# Shaping a nanobody against the toxin RelE

The target is the addiction module toxin RelE, from Hyphomicrobiales: MKLVWTARAKADLRAIALYVADFSPTAALALVRRLRSAAAQLVDYPHSGRAGRVEETRELVVAGTSYILPYRVRDGRVEILAVLHASRQWPGQL

The starting binder is a nanobody (VHH) of 121 residues: QLQLVESGGGLVQAGGSMRLSCAASGTISDWMMGWHRQAPGKQRELVARLWNTNTNYDDSVKGRFTISRDNTKNTVYLQMNSLKVEDTAVYYCAARIPPRGTLSFTGYEYWGQGTQVTVSS

The site on RelE combines a helical surface, including D12, A15, I16, Y19, V20, D22, F23 and L31, with loop residues such as Y67, L84 and H85. Numbering runs sequentially along each chain and follows no antibody scheme, and all mutations are in the binder. Nothing here is measured: every structure and outcome is a computed prediction.

## CDR2, CDR3 and the helical surface

In this model, W51->V/N56->F/P99->V appears to leave the binder worse at binding RelE. The variant trades one aromatic position for another in CDR2 and removes a CDR3 proline. Neither it nor the start can be placed reliably on the target, so contacts offer no explanation. The start remains the working design.

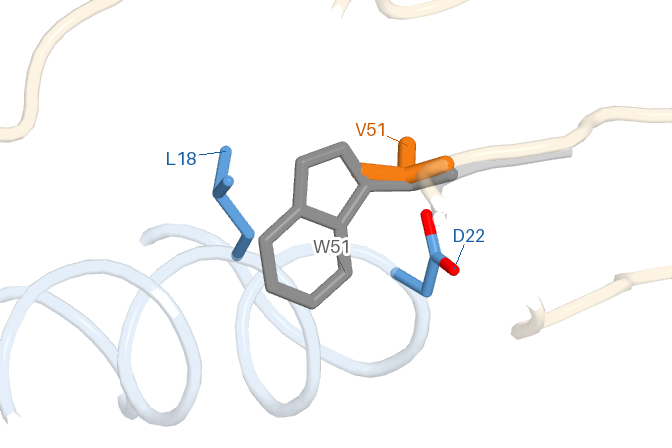
W51->V near target L18 and D22, with the old binder laid onto the new pose, the old side chain gray, the new one orange and target residues blue. The close-ups each come from a single predicted structure, whose polar contacts are dashed; the text goes by what most predictions agree on, which may be fewer bonds.

With R96->K/I97->A/T102->L, the binder may well bind more avidly, according to the prediction. A defined complex now emerges. Binder K96 lies against target Y19, hydrogen bonds to it through the backbone and forms a salt bridge with target D22. Binder A97 grazes Y19, while L102 rests on target A11. Lysine's greasy stem and charged tip suit an aromatic ring beside an acid, but any of these CDR3 mutations could be responsible. All three enter the working design.

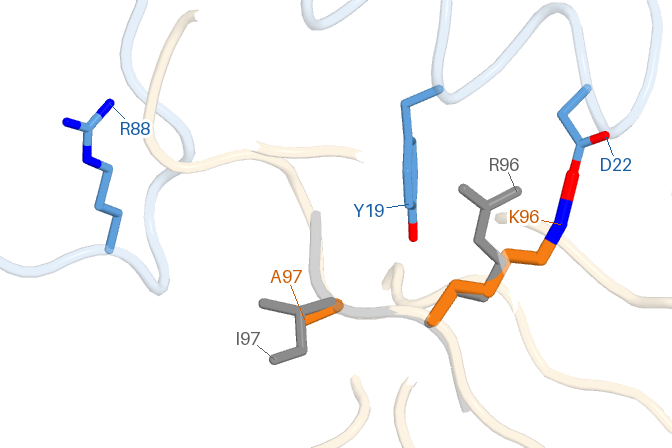
R96->K and I97->A, with target Y19, D22 and R88.

Under K96->D, the interface is predicted to become far weaker. The lysine's contacts with target Y19 and D22 give way to an uncertain placement, probably because a short, negative side chain cannot cover the ring and repels the acid. K96 stays.

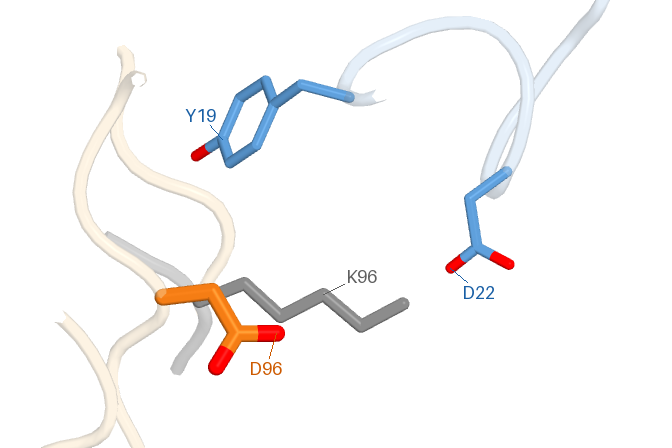
K96->D beside target Y19 and D22.

Relative to the working design, W51->I makes the modelled interaction weaker. This CDR2 tryptophan spans target V20, F23 and L31, and the variant has no dependable pose. Isoleucine is hydrophobic too, but likely too small to cover that patch, so W51 is kept.

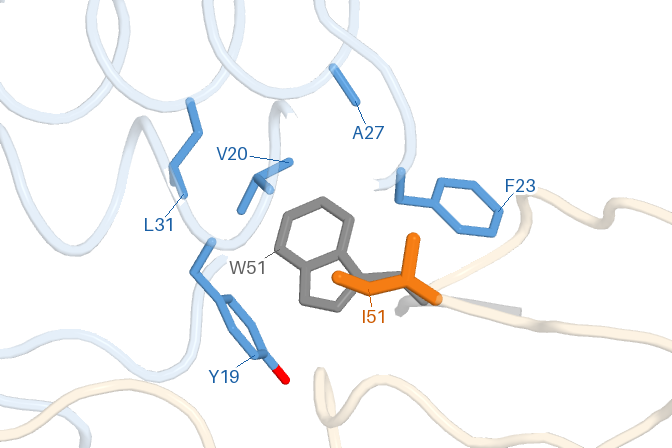
W51->I among target Y19, V20, F23, A27 and L31.

For R49->V, the predicted call is worse. The CDR2 arginine forms a salt bridge with target D22, hydrogen bonds to its backbone and leans on target F23. With valine the binder no longer settles clearly, perhaps because so short a side chain gives up the polar contacts and offers little packing in return. The mutation is dropped.

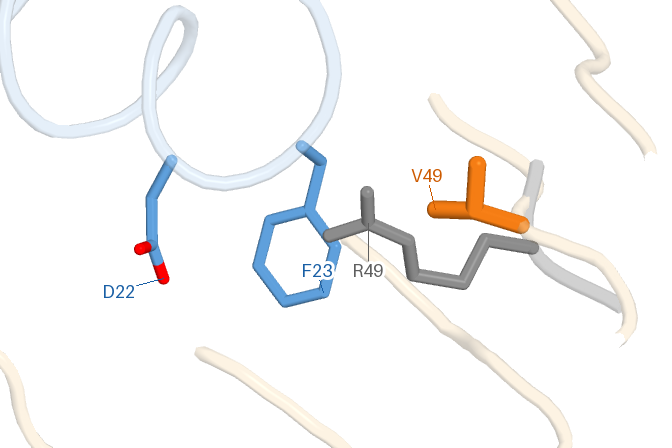
R49->V beside target D22 and F23.

## CDR3 between helix and loop

S104->T appears to leave the modelled binder no better or worse at binding. The serine has no lasting contact with RelE, and threonine, one methyl group larger, only brushes target A15. The working design keeps serine.

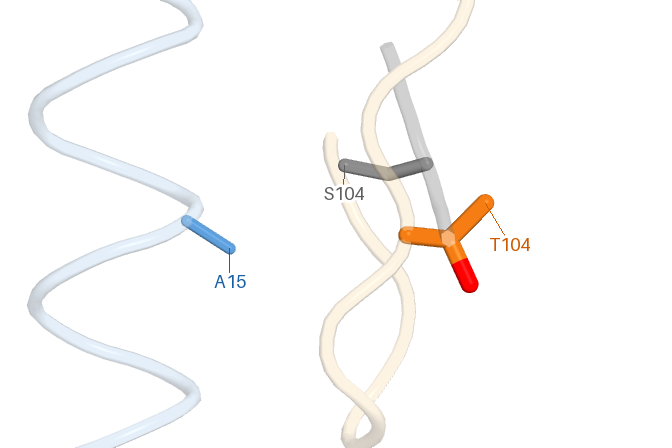
S104->T near target A15.

With P98->T, the binder is expected to bind far less avidly. The proline sits against target H85, whereas the variant cannot be positioned with confidence. Proline restricts the backbone, so the loss may have as much to do with the shape of CDR3 as with that contact. P98 stays.

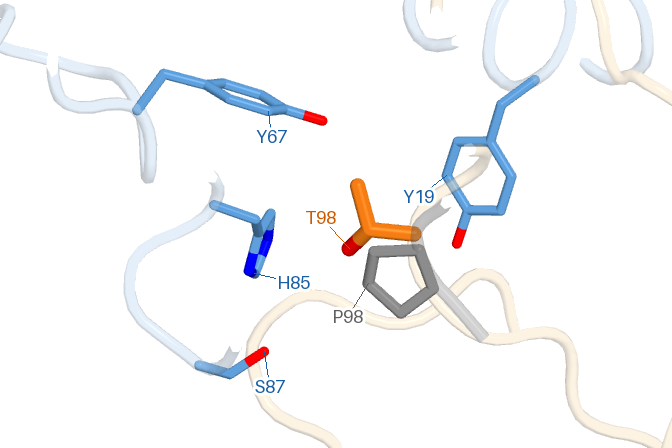
P98->T, with the variant laid onto the earlier pose, near target Y19, Y67, H85 and S87.

Under P99->M/L102->G/F105->L, the computed interface becomes far weaker. Beforehand, binder P99 nestles against target A15, I16 and Y19, binder L102 meets target A11, and binder F105 has no consistent partner. Afterwards there is no clear complex. Lost packing and a looser loop are both plausible, though the mutations cannot be judged separately. None is kept.

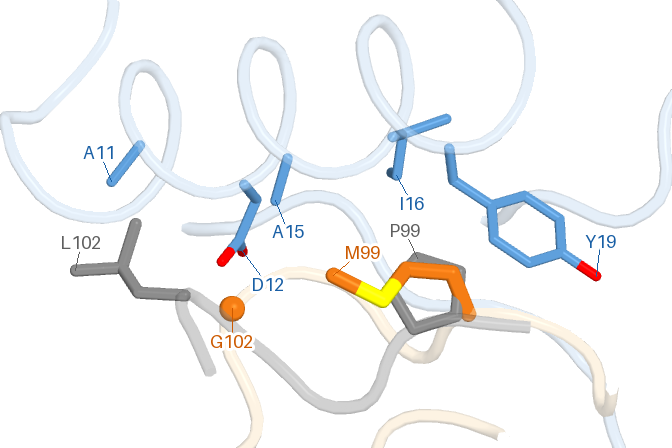
P99->M and L102->G, with target A11, D12, A15, I16 and Y19.

Compared with the working design, P99->W alone makes the predicted interaction weaker. Proline's compact ring fits the target's A15, I16 and Y19, while tryptophan leaves the placement unresolved. It probably adds too much bulk while freeing the backbone, and it is set aside.

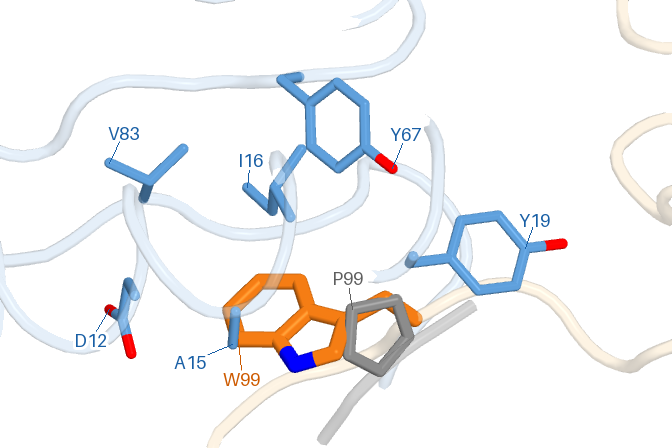
P99->W among target D12, A15, I16, Y19, Y67 and V83.

## Across the three binding loops

In this model, W31->V/N56->I/P99->F appears to make the binder worse at binding. In the working design, CDR1's W31 skims target Y19 and S87, CDR2's N56 lies on target F23, and P99 sits on the helix. The variant has no trustworthy pose and is dropped. The proline is a reasonable suspect, but the other mutations may contribute.

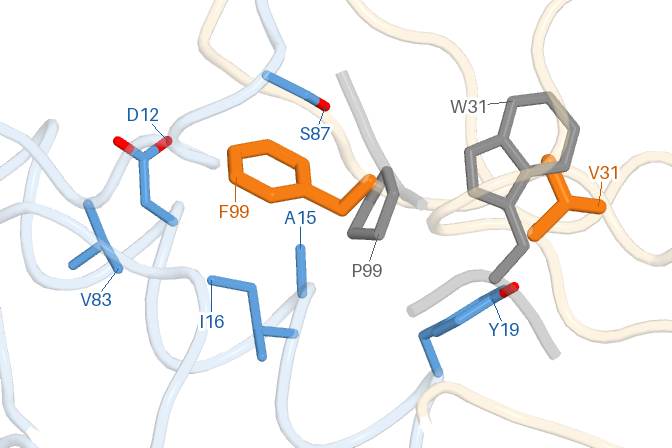
P99->F and W31->V, with target D12, A15, I16, Y19, V83 and S87.

With D30->T/W51->I/P98->S, the prediction is much less avid binding. Binder D30 had hydrogen bonded to target S66 and H85, binder W51 had covered the hydrophobic patch, and binder P98 had met H85. With all three loops altered, no definite arrangement remains. W51->I is unfavorable alone, and the others may add to the damage. The working design is unchanged.

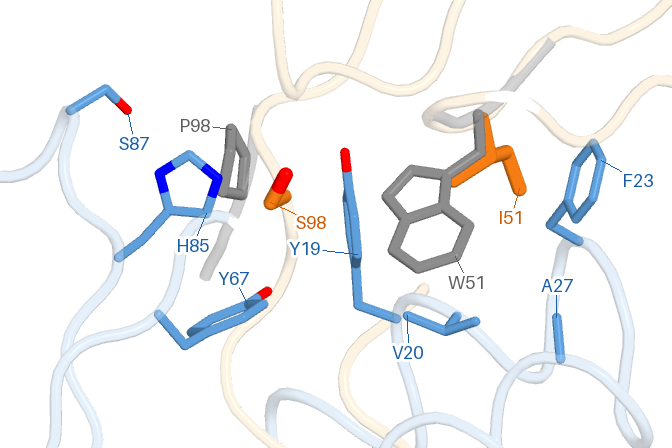
W51->I and P98->S, with the variant laid onto the earlier pose, near target Y19, V20, F23, A27, Y67, H85 and S87.

Under D30->K, the interface is expected to weaken. Aspartate's hydrogen bonds to target S66 and H85 are replaced by an uncertain fit. A long, positive lysine may sit poorly where a short hydrogen bond acceptor was, so D30 stays.

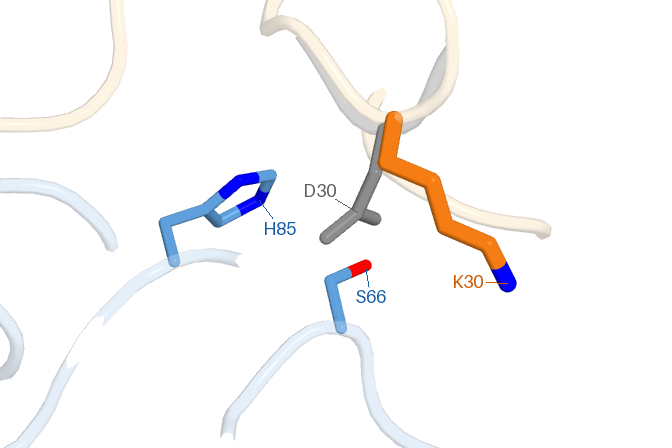
D30->K beside target S66 and H85.

Relative to the working design, W31->Y makes the computed interaction neither stronger nor weaker. Either ring only skims target Y19. Elsewhere, binder D30 swaps its hydrogen bond to target H85 for packing and stops packing against S66, binder P98 parts from H85, and binder N56 gains a hydrogen bond to the backbone of target F23. These shifts seem to cancel or matter little, and W31 is retained.

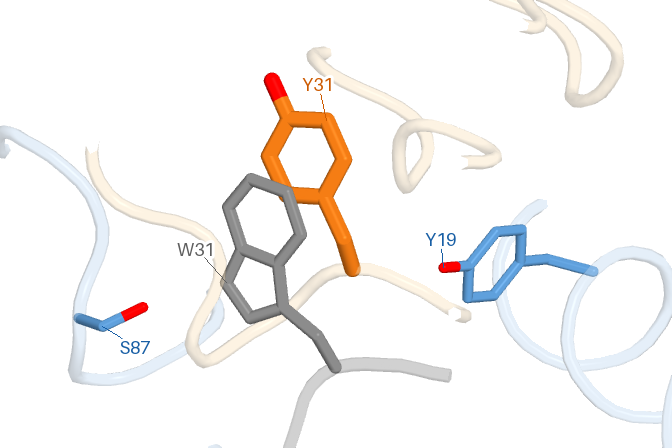
W31->Y near target Y19 and S87.

For P99->V, the model's call is far worse. The fit against target A15, I16 and Y19 dissolves into an unreliable pose. Valine is nonpolar and close to proline in size, which suggests that the position depends on the ring and the backbone shape it enforces. Proline stays.

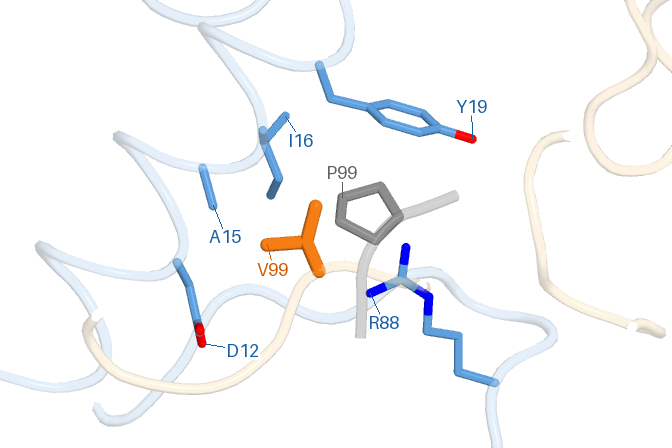
P99->V among target D12, A15, I16, Y19 and R88.

## Around target F23

N54->R appears to leave predicted binding about where it was. The CDR2 asparagine touches target F23, and arginine does the same while reaching target A27. The longer side chain is accommodated without evident benefit and is not carried forward.

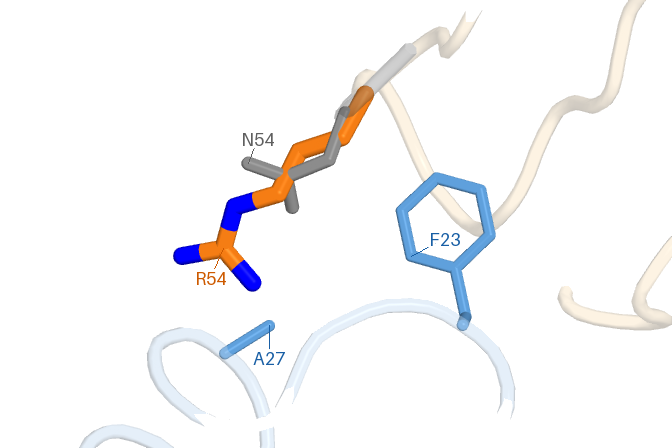
N54->R beside target F23 and A27.

With M32->Y, the modelled binder may well bind just as before. Both versions of this CDR1 residue lie against target Y19 and F23, and tyrosine adds contact with D22. The hydrogen bond to Y19 comes from the binder's backbone, which may explain why it survives the swap. The working design keeps methionine.

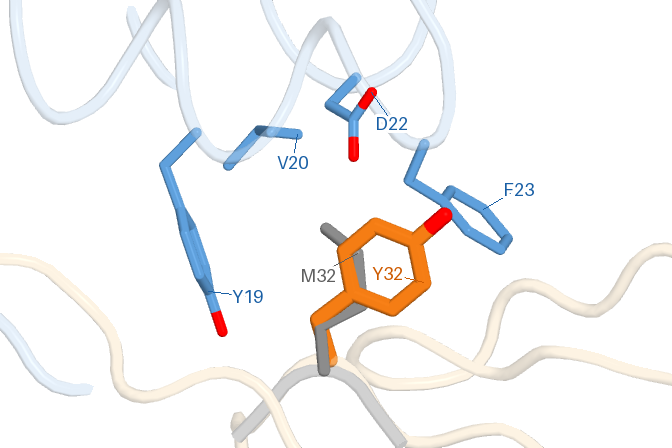
M32->Y with target Y19, V20, D22 and F23.

## Along the helix, from target D12 to D22

Under R49->F/G101->I/L102->G, the predicted interface becomes much weaker. Binder R49 had engaged target D22 and F23, binder G101 had lain just within reach of target D12 and A15, and binder L102 had touched target A11. The variant finds no convincing position. Isoleucine may crowd the helix while glycine removes packing, but no single cause is isolated. All three are dropped.

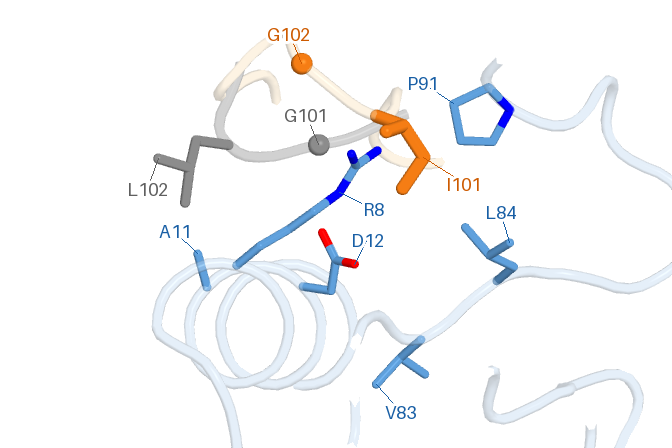
G101->I and L102->G, with target R8, A11, D12, V83, L84 and P91.

Against the working design, L103->G makes the modelled interaction far stronger. The leucine has no stable target contact, whereas the glycine's backbone hydrogen bonds to target D12. Its neighbors gain too: binder L102 makes its own backbone hydrogen bond to D12 and meets target L84, and binder R100 pairs backbone to backbone with target H85. Glycine probably lets CDR3 bend in a way that leucine resists. The mutation joins the working design.

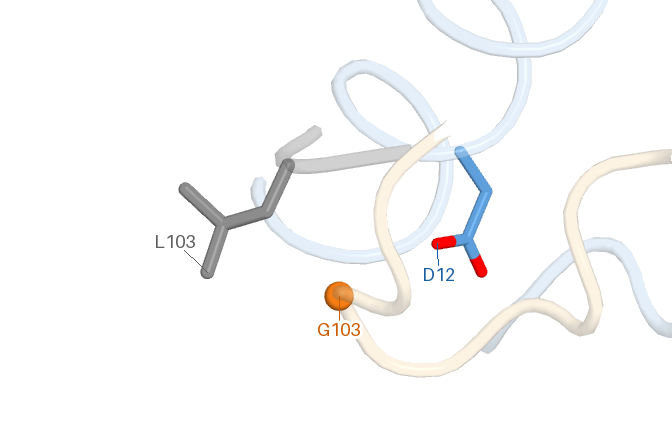
L103->G near target D12, with the old binder laid onto the new pose.

For R49->I, the computed call is better. Isoleucine gives up the salt bridge and hydrogen bond to target D22 but stays against F23. Binder M32 now touches D22, binder P99 gains a backbone hydrogen bond to target Y67, and binder R100 settles against target H85 and escapes a close like-charge encounter with R88. Binder D30 loses its hydrogen bonds to target S66 and H85.

The salt bridge from position 49 thus seems dispensable here. Isoleucine may pack better than the smaller valine did, although valine was tried before L103->G, so the comparison is imperfect. The mutation is kept.

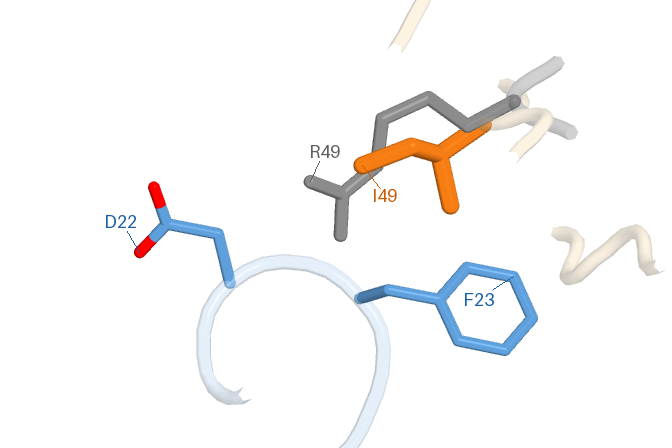
R49->I beside target D22 and F23.

## The whole interface

The best design carries R49->I/R96->K/I97->A/T102->L/L103->G. It has a confidently modelled interface and is predicted to bind far better than the start.

Its sequence is: QLQLVESGGGLVQAGGSMRLSCAASGTISDWMMGWHRQAPGKQRELVAILWNTNTNYDDSVKGRFTISRDNTKNTVYLQMNSLKVEDTAVYYCAAKAPPRGLGSFTGYEYWGQGTQVTVSS

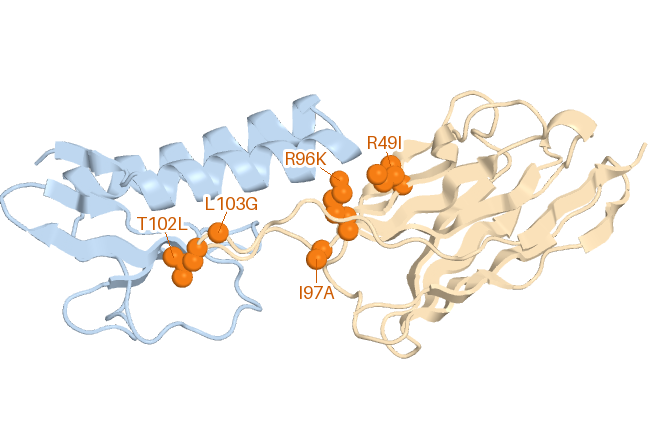
The final complex, with the target pale blue, the binder pale orange and side chains that differ from the start as orange spheres.

On RelE's helical surface, the predictions favor hydrophobic cover for Y19 and F23. That means a broad aromatic at binder position 51, over target V20, F23 and L31, supported by isoleucine at 49 and methionine or tyrosine at 32. Lysine at 96 both covers target Y19 and pairs with D22.

In CDR3, they favor stiffness followed by flexibility. Prolines at 98 and 99 sit against the helix and target H85. Glycine at 103 appears to let the backbone reach target D12 and H85, and in the final model binder L102 lies among target R8, A82, L84, R88, P91 and L94.

The single swaps tried at binder positions 31, 54 and 104 make little predicted difference. The predictions argue against replacing either proline, shrinking W51, using valine at 49, or reversing the charge at 30 or 96.